Engineer: The target is a MYB DNA-binding domain-containing protein from Onygenales: MPDPAPRPRGPKLKFTPEEDSLLVELKENKNLTWKQIADFFPGRTSGTLQVRYCTKLKAKATVWTDEAVQRLRNAIQDYENDRWRVIATKVGSGFSPAACREKAAEL

The starting nanobody, numbered sequentially along its chain, is: DVQLVESGGGLVQAGGSLRLSCAASGFTVSDAAMYWGRQAPGKGREWVSGISRSGGRTYYASSVKGRFTISRDNAKNTLYLQMNNLKPEDTALYYCATLLYSNSGGGRVTSYWGQGTQVTVSS

Computed backbone of the complex, before any changes:
């Protein structure tokens, strides 16, 4: 069956965040083939989708410079400082971070 | 304007069946592949099943394959999802969706989805 209305193929029409999100979902979480995925992307070929995923969206080998390691340390510290406030928010009003921490130790 | 309106949700016991419908308008429905997604309480959206523009190719998430059947009636501009042998983990807001290409302004792709229909499966 013919594809949707024609448009230029390839790199001139930029991918939108919605396209990227769907592409990642279909490839990573649903294990569809590139040919199957292409059914849902008007005007994109399976080759174009594969290139987009592999070069821009797939997780790449991590390079841990000293600066990147320090940003990671800071982010971990910020999260630990805020951990029990976030948990208390999820429990609901009337439950302080300290109360949640104390009760959690009994579980 | 593009509209997608889901219906057919409800409360059903585990093992039961429901048939969802998605009424589509505001675009050439026969030119678009479409899909169903779902969102369980407190969870992100999950793609469930998709269908090519003609209906000749259908696709399913592994969690629903063999139990759900997607179909379309292009004469009625309607997408369907037949859900059999429902399980409590199928409880979610179900929505239909599509990506549409437009030549306006040098070309663009826009994602559309409906407000969804609630499916609740009791044990």
């Amino acid at each position: 069956m013919p594809d949707p209305a024609p448009r230029p193929r390839g790199p001139k029409l930029k991918f939108t965040p919605e396209e990227d999100s769907l592409l990642v979902e279909l490839k990573e979480n649903k294990n569809l083939t590139w040919k199957q995925i292409a059914d849902f992307f008007p005007g994109r070929t399976s080759g174009t989708l594969q290139v987009r995923y592999c070069t821009k969206l797939k997780a790449k080998a991590t390079v841990w410079t000293d600066e990147a390691v320090q940003r990671l340390r800071n982010a971990i510290q910020d999260y630990e400082n805020d951990r029990w406030r976030v948990i208390a928010t999820k429990v609901g009003s009337g439950f302080s971070p300290a109360a949640c921490r104390e009760k959690a130790a009994e579980l | 304007d593009v509209q997608l309106v889901e219906s057919g949700g409800g409360l059903v016991q585990a093992g039961g069946s429901l048939r969802l419908s998605c009424a589509a308008s505001g675009f050439t429905v026969s030119d678009a592949a479409m899909y169903w997604g779902r969102q369980a309480p407190g969870k992100g959206r999950e793609w469930v099943s998709g269908i090519s523009r003609s209906g000749g190719r259908t696709y399913y998430a592994s969690s629903v394959k063999g139990r759900f059947t997607i179909s379309r009636d292009n004469a009625k501009n309607t997408l369907y999802l037949q859900m059999n042998n429902l399980k409590p983990e199928d409880t979610a807001l179900y929505y239909c969706a599509t990506l549409l290409y437009s030549n306006s302004g040098g070309g663009r792709v826009t994602s559309y989805w409906g407000q969804g229909t609630q499916v609740t499966v009791s044990s």

How does it sit?

Analyst: Every structure and binding effect here is computed, with nothing measured. The binder's A33, Y35, W47, Y59 and L99 cover a hydrophobic patch around target L22, L26, F40 and P42. At its edges, binder E46 and R57 form salt bridges with target K30 and D39, respectively.

Engineer: What does Y35W/R57G do? Y35 in CDR1 touches target L22, and R57 in CDR2 pairs with target D39.

Analyst: Computed binding goes up, and both changes carry forward. W35 reaches target L22 and F40, while G57 gives up the salt bridge. The larger ring probably covers the patch better, though this variant cannot separate the changes.

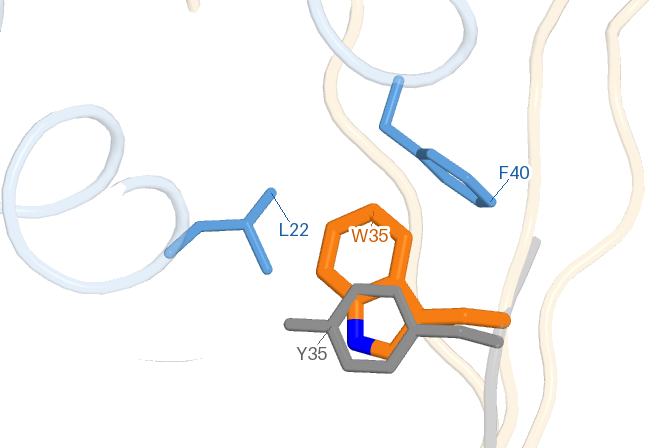
Y35W beside target L22 and F40, with the old side chain gray, the new one orange and target residues blue. Only one of the repeated predictions is pictured each time, with dashes for its possible hydrogen bonds; the discussion ignores those that don't recur across predictions.

Engineer: And G50Y/R108N? G50 in CDR2 grazes target F40, and R108 in CDR3 grazes target L13.

Analyst: Against the best design so far, the modelled interface deteriorates sharply, and no reliable pose emerges. Tyrosine may not fit at position 50, but either change could be responsible.

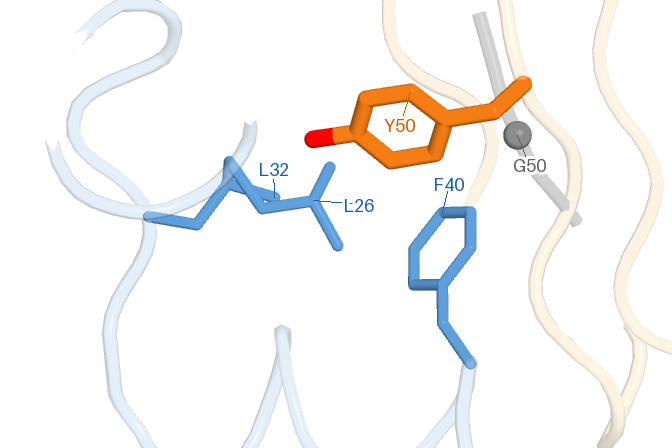
G50Y with target L26, L32 and F40.

Engineer: R53 in CDR2 has no lasting target contact. What about R53Y?

Analyst: It is predicted to weaken binding greatly. Y53 only brushes target D39, and framework residues E46 and W47 lose their hold on target K30. The local contacts don't explain that loss.

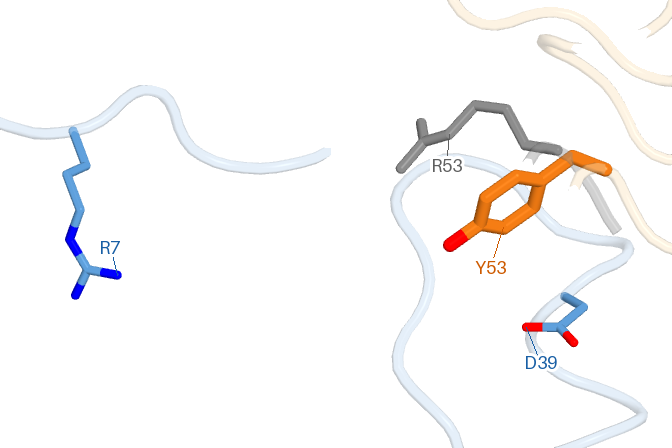
R53Y with target R7 and D39.

Engineer: How does Y59F/S102T fare? Y59 in CDR2 lies against target Q36 and F40 and hydrogen-bonds to D39; S102 in CDR3 has no regular partner.

Analyst: Computed binding goes down. The binder shifts, placing F59 against target E25, L26 and N29 and breaking the salt bridge to K30. The missing hydroxyl may have helped fix the pose, though Y59F is not isolated.

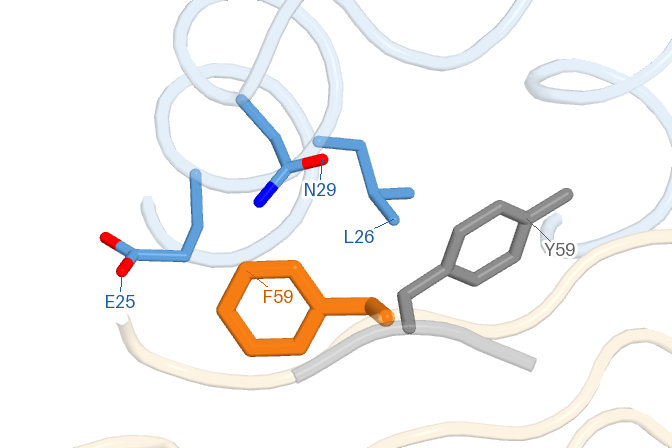
Y59F with target E25, L26 and N29, the old binder laid onto the new pose.

Engineer: Take M34Y/Y101M/N103W. M34 in CDR1 skims target F40. In CDR3, Y101 rests on target L13 and P42, and N103 has no stable partner.

Analyst: Computed binding goes down steeply. M101 touches target P42 and G43, Y34 still skims target F40, and W103 finds no partner. The salt bridge to target K30 also goes, with no single change clearly to blame.

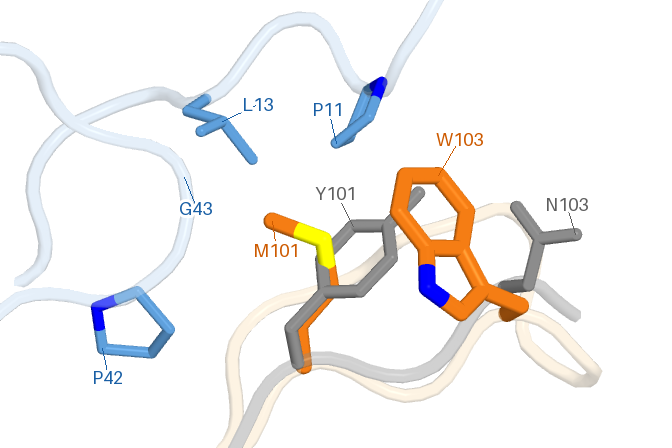
Y101M/N103W with target P11, L13, P42 and G43, the old binder laid onto the new pose.

Engineer: L99 in CDR3 nestles against target L22, F41 and P42. What happens with L99W?

Analyst: The modelled interface deteriorates badly, leaving no dependable pose. Tryptophan's double ring is probably too bulky for this spot.

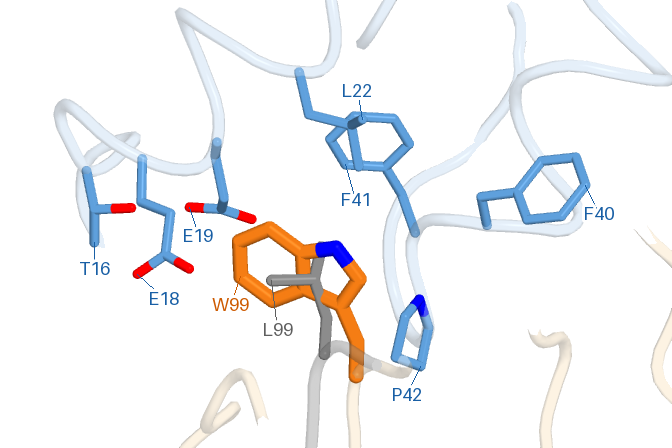
L99W with target T16, E18, E19, L22, F40, F41 and P42.

Engineer: What about S102W/N103V, at two CDR3 positions without lasting contacts?

Analyst: Computed binding is about level, so neither change is kept. V103 reaches target D3 while W102 stays unengaged, suggesting that this stretch adds little.

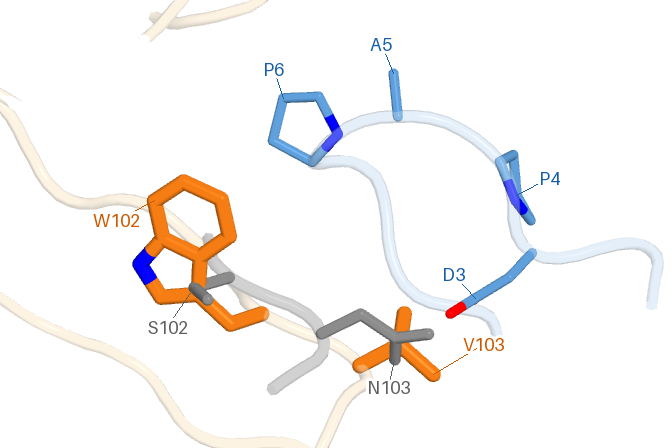
S102W/N103V with target D3, P4, A5 and P6.

Engineer: Consider M34I/L100Y/G107Y. Binder M34, L100 and G107 lightly touch target F40, P42 and L13, respectively.

Analyst: This variant is predicted to weaken binding. In CDR3, Y107 meets target P8 and Y100 has no regular partner. The binder moves, gaining hydrogen bonds to target N31 and E19 but losing its grip on K30, which seems a poor trade.

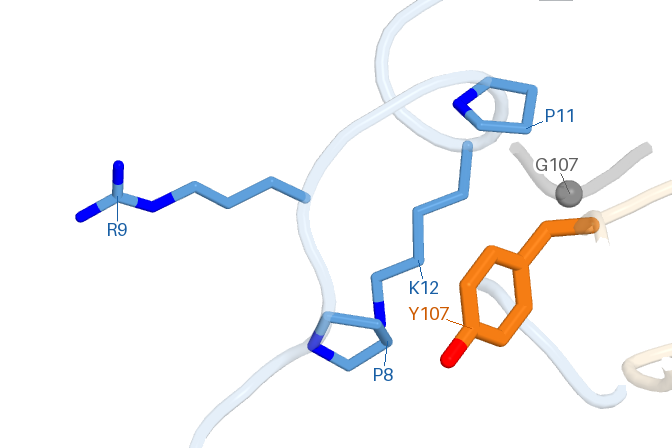
G107Y with target P8, R9, P11 and K12.

Engineer: And I51V? I51 in CDR2 only grazes target F40.

Analyst: Computed binding goes down. V51 grazes the same residue, yet the pose shifts and the framework contacts with target K30 disappear. Isoleucine may support CDR2 from within; its target contacts offer no explanation.

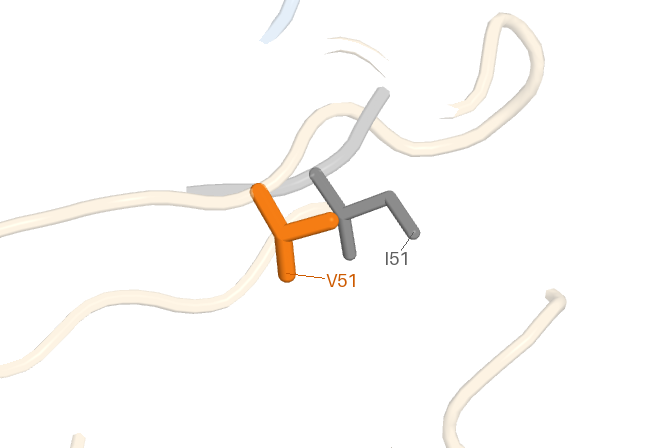
I51V, with no target residue close enough to be drawn.

Engineer: What does L99F do, replacing the leucine that touches target L22, F41 and P42?

Analyst: The modelled interface improves, and F99 joins the best design so far. It keeps those contacts and adds target E18 and E19, while binder W47 now reaches target L22. A single flat ring seems to fill the space more fully than leucine without tryptophan's bulk.

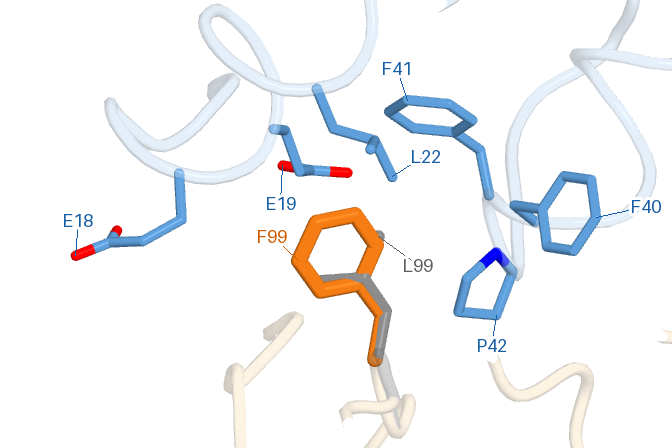
L99F with target E18, E19, L22, F40, F41 and P42, the old binder laid onto the new pose.

Engineer: How about G57R/Y101L/S111A? G57 has no stable partner, Y101 lies on target L13 and P42, and S111 in CDR3 touches target E18.

Analyst: Together they are predicted to strengthen binding, and all three carry forward. R57 restores the salt bridge to target D39, L101 keeps target P42 but not L13, and A111 stays against target E18. The recovered charge pair is a plausible contributor, but no change is isolated.

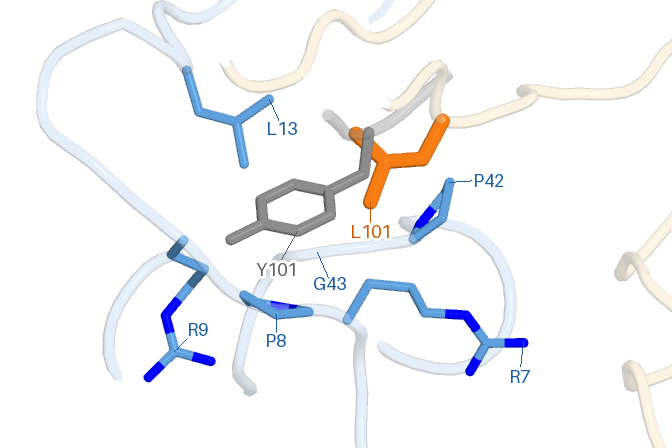
Y101L with target R7, P8, R9, L13, P42 and G43.

Engineer: Take Y59P/F99Y/L100W. Y59 holds target Q36, D39 and F40; F99 sits among target E18, E19, L22, F41 and P42; and L100 brushes target P42.

Analyst: Computed binding goes far down, with no settled pose. Proline removes both a ring and a hydrogen-bond donor, and Y99 may push a hydroxyl into a snug site. Any of the three could contribute.

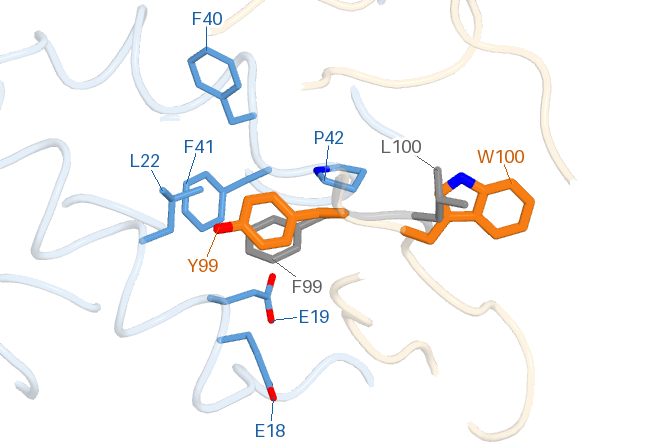
F99Y/L100W with target E18, E19, L22, F40, F41 and P42, the variant laid onto the earlier design's pose.

Engineer: And S52G/R57F/L101I? In CDR2, S52 touches target D39 and R57 forms a salt bridge with it, while L101 rests on target P42.

Analyst: The modelled interface deteriorates severely, and the binder cannot be placed reliably. Earlier designs managed with G57, so the lost charge alone seems insufficient. A hydrophobic ring beside the aspartate, a looser CDR2 or isoleucine's different branching might also matter.

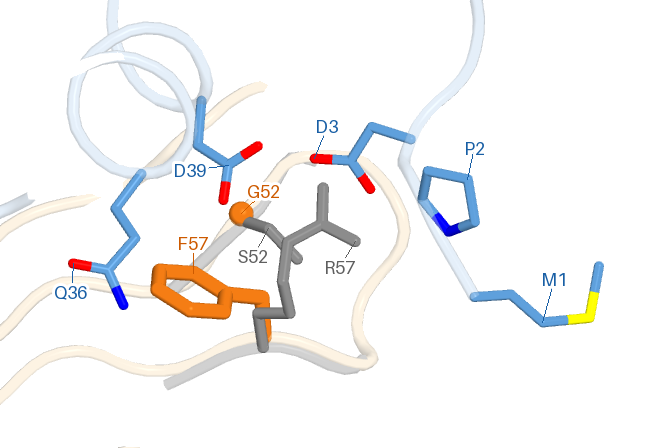
R57F/S52G with target M1, P2, D3, Q36 and D39, the variant laid onto the earlier design's pose.

Engineer: Binder W35 spans target L22 and F40. What does W35Y do?

Analyst: It is predicted to weaken binding substantially. Y35 keeps target L22 but loses F40. With only this position changed, the result supports the idea that tryptophan helps by bridging both hydrophobic side chains.

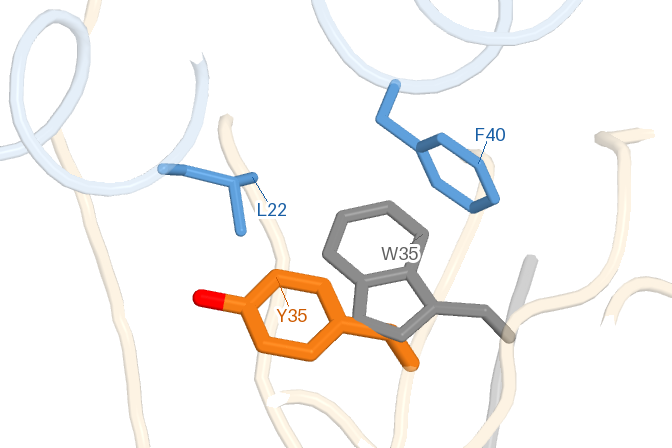
W35Y with target L22 and F40.

Engineer: What about L101R/V109G in CDR3? L101 contacts target P42, and V109 contacts target E19.

Analyst: Computed binding goes down sharply. R101 still touches target P42, but G109 loses target E19, and binder W47 slips off target F40. Removing the valine side chain or adding a positive charge near the target's arginines could each be costly.

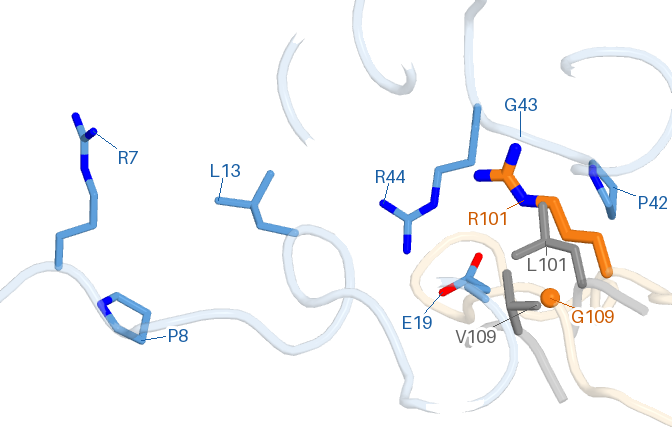
L101R/V109G with target R7, P8, L13, E19, P42, G43 and R44.

Engineer: How does G50I fare, at the glycine that skims target F40?

Analyst: The modelled interface deteriorates greatly, with no trustworthy pose. Alongside the variant containing G50Y, this suggests there is no room for a large side chain here.

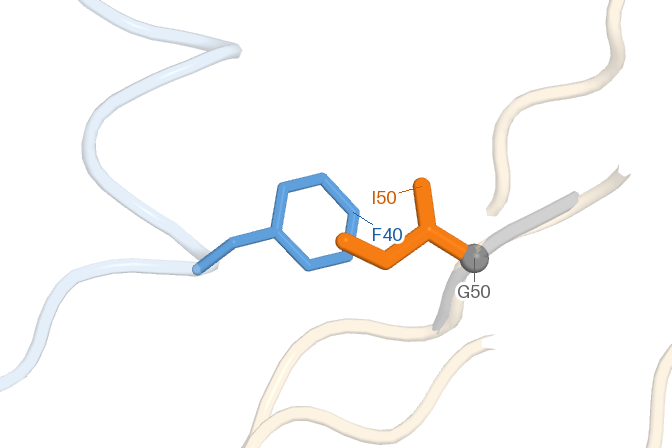
G50I with target F40, the variant laid onto the earlier design's pose.

Engineer: And F99P, replacing the ring that touches target E18, E19, L22, F41 and P42?

Analyst: Computed binding goes down heavily, and no clear pose remains. Proline probably leaves the space unfilled and may distort the CDR3 backbone.

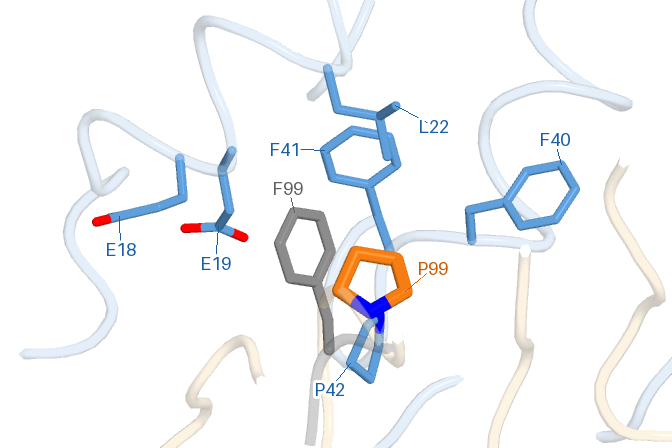
F99P with target E18, E19, L22, F40, F41 and P42, the variant laid onto the earlier design's pose.

Engineer: Which design comes out best overall?

Analyst: The one carrying Y35W/L99F/Y101L/S111A, with R57 as at the start. Its interface is confidently modelled, and its predicted binding is far better than the starting design's. Its sequence is: DVQLVESGGGLVQAGGSLRLSCAASGFTVSDAAMWWGRQAPGKGREWVSGISRSGGRTYYASSVKGRFTISRDNAKNTLYLQMNNLKPEDTALYYCATFLLSNSGGGRVTAYWGQGTQVTVSS

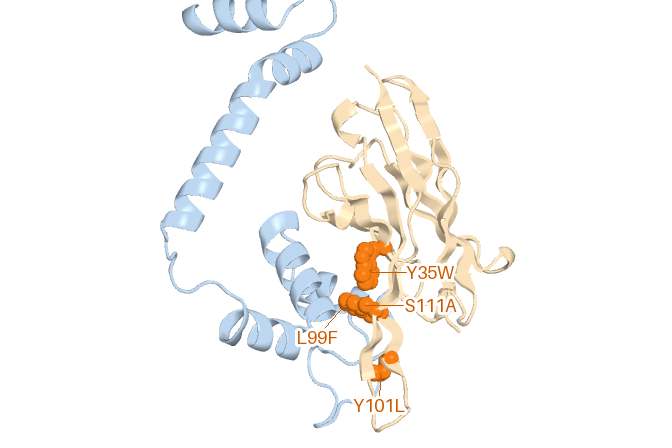
The whole final complex, target pale blue and binder pale orange, with side chains that differ from the start as orange spheres.

Engineer: What does this target want from a binder?

Analyst: The predictions favor well-sized aromatic side chains over the hydrophobic patch: binder W35 across target L22 and F40, framework W47 beside it, and binder F99 against target L22, F41 and P42. At the rim, they favor binder E46 pairing with target K30, and binder R57 and Y59 offering a positive charge and a hydroxyl to target D39, though none of these three is changed alone. Nonpolar L101, V109 and A111 complete the binder's CDR3 contacts, with their separate contributions uncertain.

The predictions argue against bulk at binder position 50, tyrosine at 35 or 53, and tryptophan or proline at 99. They also disfavor changes that pull the framework away from target K30, even one as modest as I51V.